Substitutions in a nanobody designed against the Vsr endonuclease

Our starting design is a nanobody of 119 residues, which sits with all three of its CDR loops against a largely helical surface of Vsr, a bacterial DNA mismatch endonuclease. Every structure here, and every gain, loss or tie in binding, is computed rather than measured.

The target: MTDIWSREKRSEVMSLIRSRGNKATELRLIDIFREFGITGWRRNHPLLGKPDFTFRHGKVVVFVDGCFWHGCPKYYRRPSSNQKFWDTKIASNRKRDRRVGRELRREGWKVVRIWQHQLVKAAGVAGRVIRALELK

The starting design: QGQLVESGGGLVQPGGSLRLSCADAGSTSGSVILAWYRQAPGKERELVARIIIGVIIDYADFVKGRFTISRDNAKSTLYLQMNSLKPEDTAMYYCARVTGVGAGARRYWGQGTRVTVSA

The predicted pose of the binder on its target:
Amino acid sequence: MTDIWSREKRSEVMSLIRSRGNKATELRLIDIFREFGITGWRRNHPLLGKPDFTFRHGKVVVFVDGCFWHGCPKYYRRPSSNQKFWDTKIASNRKRDRRVGRELRREGWKVVRIWQHQLVKAAGVAGRVIRALELK
Amino acid sequence: QGQLVESGGGLVQPGGSLRLSCADAGSTSGSVILAWYRQAPGKERELVARIIIGVIIDYADFVKGRFTISRDNAKSTLYLQMNSLKPEDTAMYYCARVTGVGAGARRYWGQGTRVTVSA
Repeated sequence: MTDIWSREKRSEVMSLIRSRGNKATELRLIDIFREFGITGWRRNHPLLGKPDFTFRHGKVVVFVDGCFWHGCPKYYRRPSSNQKFWDTKIASNRKRDRRVGRELRREGWKVVRIWQHQLVKAAGVAGRVIRALELK
Repeated sequence: QGQLVESGGGLVQPGGSLRLSCADAGSTSGSVILAWYRQAPGKERELVARIIIGVIIDYADFVKGRFTISRDNAKSTLYLQMNSLKPEDTAMYYCARVTGVGAGARRYWGQGTRVTVSA
């Protein structure tokens, strides 16, 4: 049975969807940082896994994970079609996330991973980032 | 800006209790962390407990449920209730306050209150 997209087209579409979702969640997290006076973050700092935010003066990286793309235990819903493709993609993303986290921690970084749905509770998110910045 | 003043330390027998108080005589606005640290003779200062923006409470592993950090917002006073005290808890206890976050963070210390646990 032939998919409506080629493998190359599917890869391109997934990249665009991921980029658009990350932008919205990144903007929300910036609002949270500003609300709680959290400064010193940079976007697009060249590190393994391309963290959404990096704090150099505390060696903290922040990833904001979309609940669909990374298989959030609470809100992930398995798509109704093309299930083997999506199951494999989610598993691959989760495997990469774990590997990236291990490598970053080995290099001395503290890794904060925030699910998209958790951004609703701004104080909780801010508190986790502040905790990581003050760890010693 | 005010200063942190600890009180409530003293000599107590093993198994006893003490309640430490920290008067935050300065502004409470802008504080993101309120904490208790301790320093035993010959050891480095170590975290005992902290409250992060009123939302997250962390305890050091050695506390094992024996201590409770709390704050009275009306009095701007931080507390540490210490129960089931052990000789190993003998130390100078310090209140700490952090304002700002990240590179702009500033930490303020009190002068400490001594706790001695001995038979």

We number residues sequentially along each chain, without an antibody scheme. The binder's Ile33 in CDR1, Ile52, Ile53 and Ile56 in CDR2, and Val101 in CDR3 cover a patch around the target's Phe36, Ile38, Gly127 and Ile130. The binder's Asp58 and Arg107 form salt bridges with the target's Arg131 and Glu134, respectively.

We begin in CDR2 with Arg50→Asp. According to the prediction, this variant binds far worse than the starting design. Arg50 lies near a like charge, the target's Arg131, so an acid might seem a natural partner, yet the aspartate variant cannot be placed on the target with confidence. Perhaps the target's nearby Glu134 repels it.

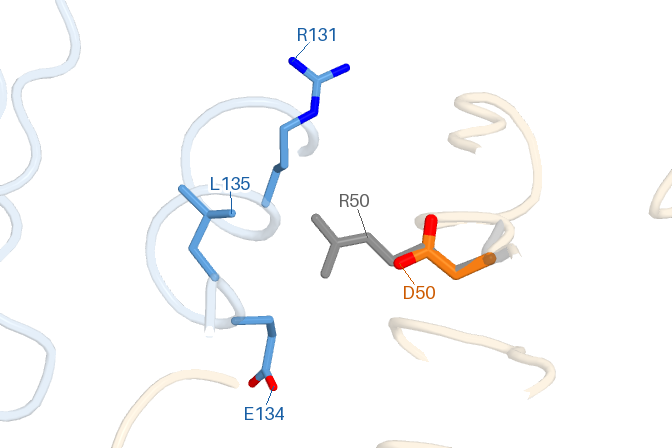
Arg50→Asp laid onto the earlier pose, with the old side chain gray, the new one orange, and the target's Arg131, Glu134 and Leu135 blue. Here and below, any dashes link polar atoms that lie close in one sampled model; the description keeps to bonds found in a majority of the models.

If Gly102→Trp is introduced into CDR3, binding is predicted to weaken. The glycine has no steady contact with the target, and with tryptophan no reliable binding arrangement emerges. The loop may lack room for so large a ring, or may need glycine's flexible backbone.

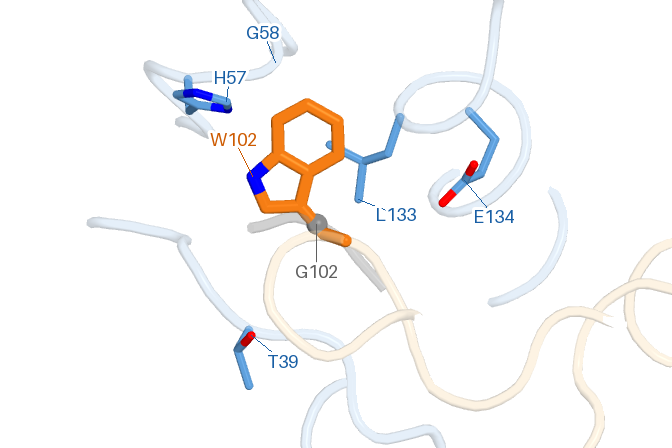
Gly102→Trp, with the target's Thr39, His57, Gly58, Leu133 and Glu134.

Relative to the starting design, Ile52→Tyr probably binds worse, by the prediction. This CDR2 isoleucine rests against the target's Gly127, Ile130 and Arg131, whereas the tyrosine variant's position is uncertain. A glycine leaves a shallow hollow on a helix, which plausibly suits a compact aliphatic group better than a long aromatic one.

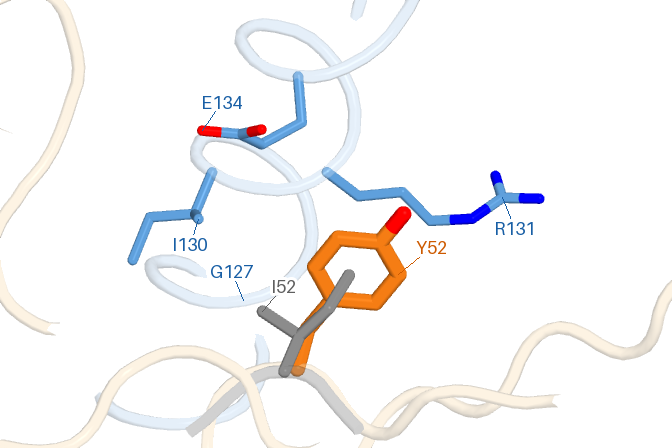
Ile52→Tyr, with the target's Gly127, Ile130, Arg131 and Glu134.

The next step is Gly100→Arg in CDR3, and the prediction has it binding better than the starting design. Where glycine made no lasting contact, arginine lies against the target's Thr39. Elsewhere, the binder's Val32 meets the target's Ile130, Arg50 hydrogen-bonds to the target's backbone at Glu134, and Val101 pairs its backbone with that of the target's Gly37. Ile53 and Ile56 in CDR2 give up some packing, but a better seated CDR3 may outweigh that. We carry Arg100 forward.

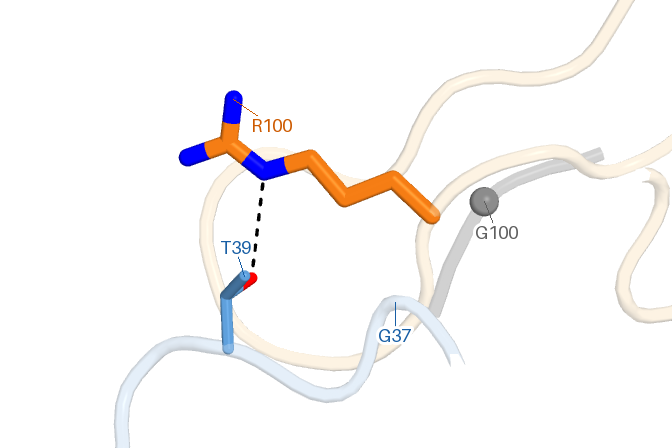
Gly100→Arg, with the target's Gly37 and Thr39.

If we now make Arg100→Asn, binding is expected to weaken against the best design so far. Arginine leans on the target's Thr39, while asparagine only grazes that residue and Gly37. Since glycine and asparagine both trail arginine, reach may be what counts, though charge could contribute too.

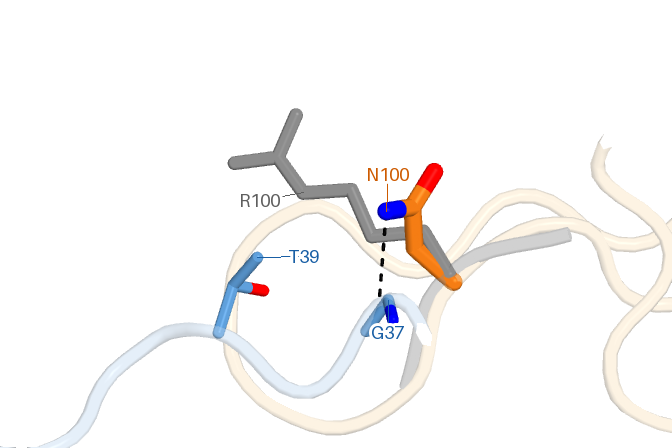
Arg100→Asn, with the target's Gly37 and Thr39.

Relative to the best design so far, Ile33→Tyr in CDR1 is predicted to bind worse. Tyrosine keeps isoleucine's contacts with the target's Ile130 and Glu134 and adds a hydrogen bond to the latter. The binder's Arg50 trades its bond to that glutamate's backbone for a salt bridge. These contacts look respectable and do not explain the loss.

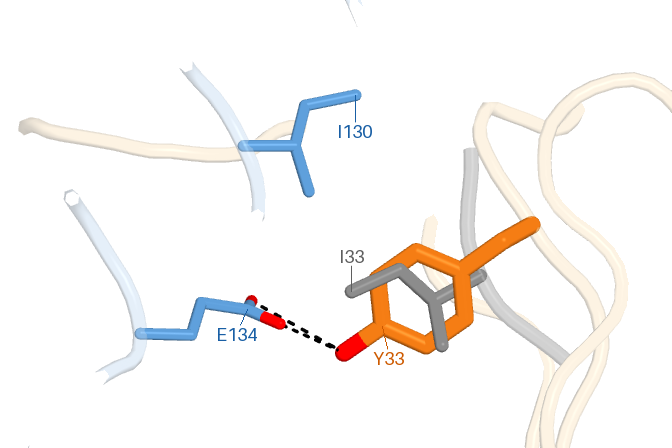
Ile33→Tyr, with the target's Ile130 and Glu134.

According to the prediction, the Ile53→Phe variant binds far worse than the best design so far. The CDR2 isoleucine nestles against the target's Phe36 and Ala123, and with phenylalanine the complex no longer takes a dependable form. Both side chains are hydrophobic, which suggests that shape matters where these two helices meet.

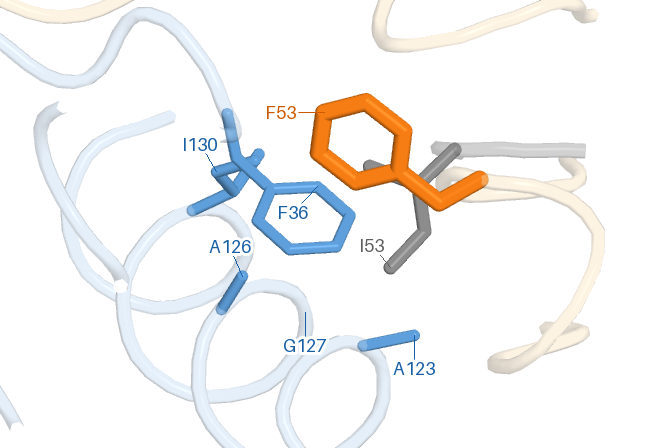
Ile53→Phe, with the target's Phe36, Ala123, Ala126, Gly127 and Ile130.

If Gly102→Thr goes into CDR3, predicted binding falls sharply. In the best design so far, this glycine just brushes the target's Thr39, His57 and Leu133, and the threonine variant finds no convincing placement. With both tryptophan and the much smaller threonine losing, the loop probably needs a turn or a close approach that glycine allows.

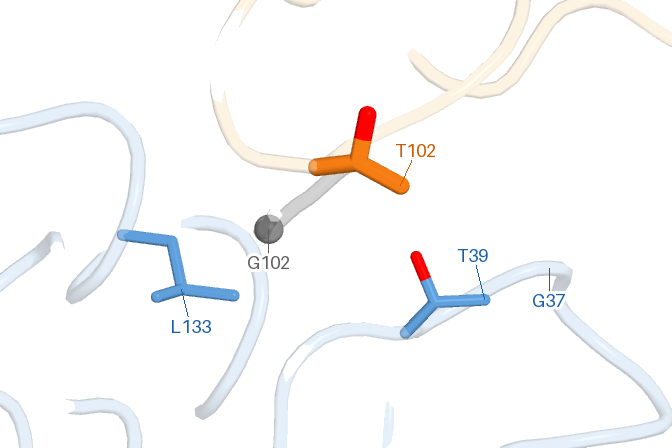
Gly102→Thr, with the target's Gly37, Thr39 and Leu133.

Compared with the best design so far, Val32→Trp in CDR1 is modelled as binding worse. Valine touches the target's Ile130, and tryptophan keeps that contact, reaches the target's Ile38 and hydrogen-bonds to the backbone of its Phe36. CDR2 gains some packing too. However, the binder loses the links from its Arg50, Arg100 and Val101 to the target's Glu134, Thr39 and Gly37, respectively. The large ring may win its contacts by nudging CDR3 out of place.

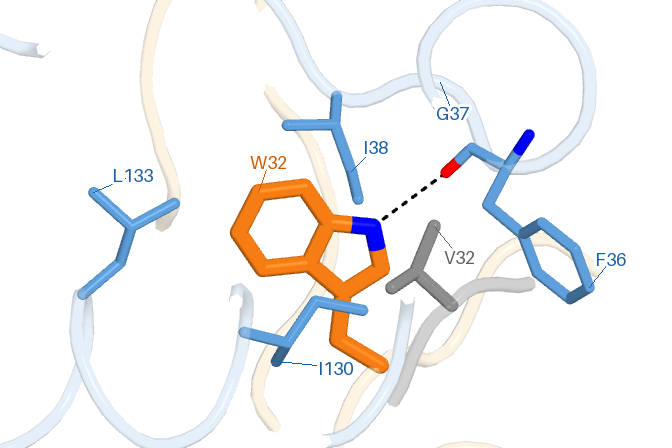
Val32→Trp, with the target's Phe36, Gly37, Ile38, Ile130 and Leu133.

The Val101→Asp variant, according to the prediction, binds far worse than the best design so far. This CDR3 valine fits against the target's Ile38, Ile130 and Glu134, while its backbone pairs with the target's at Gly37 and Thr39. Aspartate retains only a backbone hydrogen bond to Thr39, and the binder's Ala103 loses its bonds to that same residue. The likely cause is the cost of putting a charge against hydrophobic side chains. A new salt bridge from the binder's Arg100 to the target's Glu134 does not make up for it.

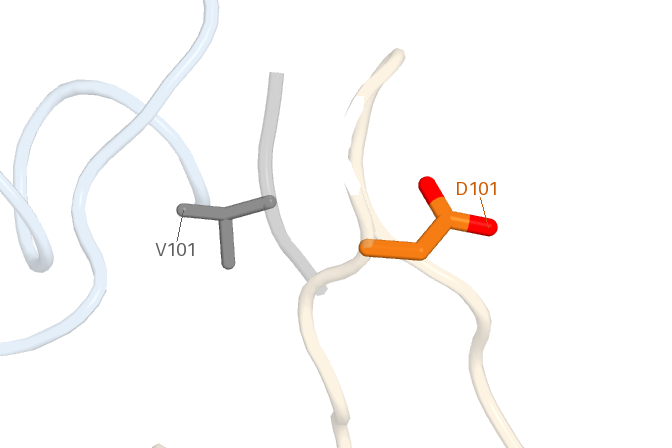
Val101→Asp, with the old binder laid onto the new pose.

If Arg107→Gln is introduced into CDR3, binding is expected to weaken greatly. Arginine forms a salt bridge with the target's Glu134, while the shorter, neutral glutamine holds no consistent contact. The binder's Arg50 also loses its bond to that glutamate's backbone, so the charge pair may steady its surroundings as well.

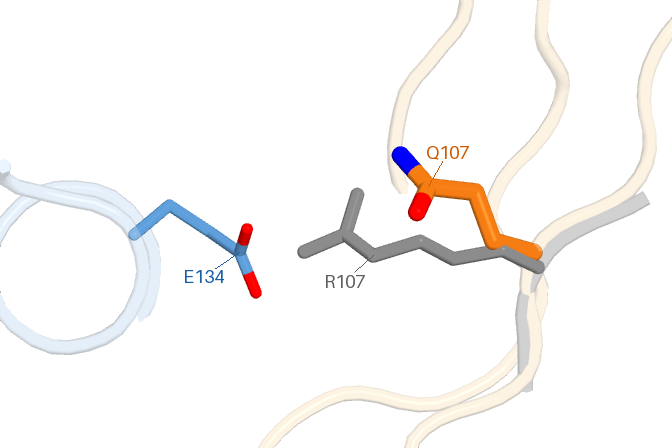
Arg107→Gln, with the target's Glu134.

Relative to the best design so far, Gly104→Glu in CDR3 is predicted to bind better. Glycine has no regular partner on the target, whereas glutamate settles against the target's Thr39 and makes a backbone hydrogen bond to it. No salt bridge appears, so the benefit may come from fit rather than charge. We keep Glu104 alongside Arg100.

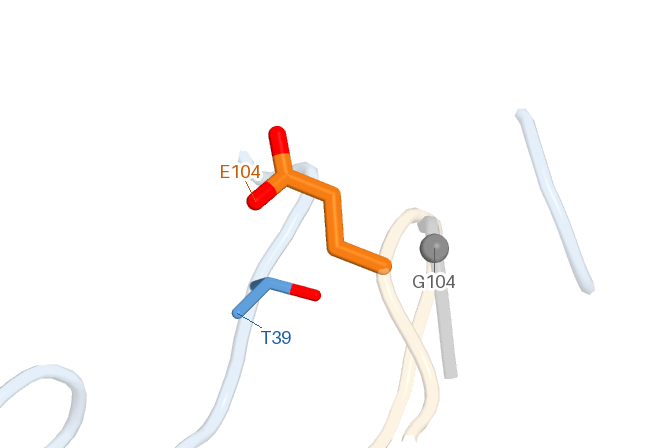
Gly104→Glu, with the target's Thr39.

One residue along, the Ala105→Ser variant is computed to bind worse than the best design so far. Alanine skims the target's Thr39, and serine instead skims its Glu134. Such faint contacts offer no clear explanation.

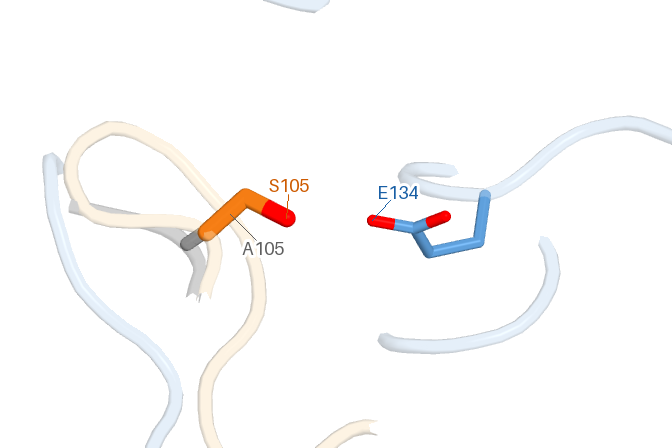
Ala105→Ser, with the target's Glu134.

If Val55→Gly is introduced into CDR2, binding is predicted to improve. Neither residue stays in contact with the target, so the effect looks indirect. The binder's Ile52 and Arg100 gain contacts with the target's Gly127 and Gly37, respectively, while its Ile53 lets go of the target's Ala123 and Gly127. Glycine may ease the CDR2 turn and let its neighbours resettle. This substitution is carried forward too.

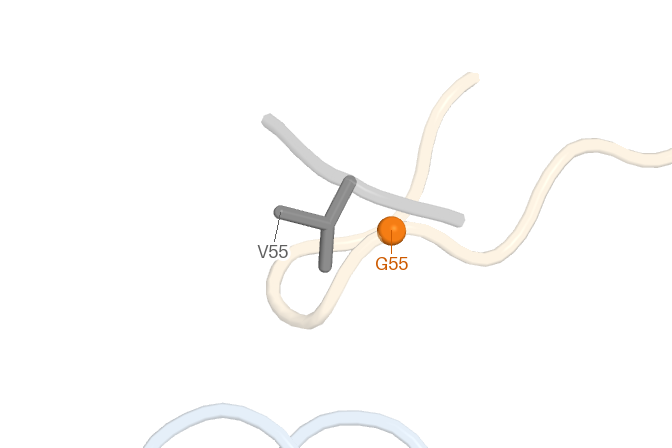
Val55→Gly, with no target residue near enough to be drawn.

Relative to the best design so far, Gly54→Asp in CDR2 is expected to bind about the same. Glycine lightly touches the target's Ala123 and Gly124. Aspartate rests on the target's Gly127, but the binder's Ile56 loses its own contact there, so the changes may cancel. We stay with Gly54.

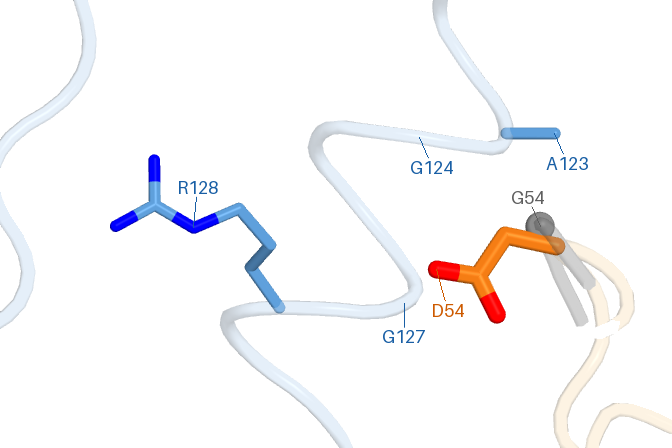
Gly54→Asp, with the target's Ala123, Gly124, Gly127 and Arg128.

The best design overall combines Val55→Gly, Gly100→Arg and Gly104→Glu. Its interface is modelled with confidence, and it is predicted to bind far better than the starting design.

Its sequence: QGQLVESGGGLVQPGGSLRLSCADAGSTSGSVILAWYRQAPGKERELVARIIIGGIIDYADFVKGRFTISRDNAKSTLYLQMNSLKPEDTAMYYCARVTRVGAEARRYWGQGTRVTVSA

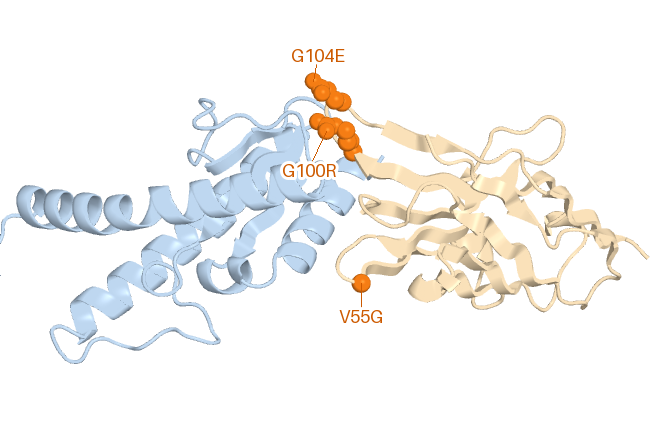
The final complex, with the target pale blue, the binder pale orange, and the side chains that differ from the start as orange spheres.

So what does this target want from a binder? The predictions favor branched aliphatic side chains over the target's Phe36, Ile38, Gly127 and Ile130, supplied here by the binder's Val32, Ile33, Ile52, Ile53 and Val101. At the edge of that patch, they favor the binder's Arg107 and Arg50 facing the target's Glu134. The binder's Ile56 and Asp58 also engage the target's Arg131, although no substitution tests them.

Along the target's loop from Gly37 to Thr39, the predictions favor a CDR3 that makes backbone hydrogen bonds, with long side chains such as arginine at binder position 100 and glutamate at 104. They prefer glycine at binder positions 55 and 102, and alanine over serine at 105. The changes to avoid in the binder, on these predictions, are aromatic rings at 32, 33, 52 and 53, aspartate at 50 or 101, and loss of the arginine at 107.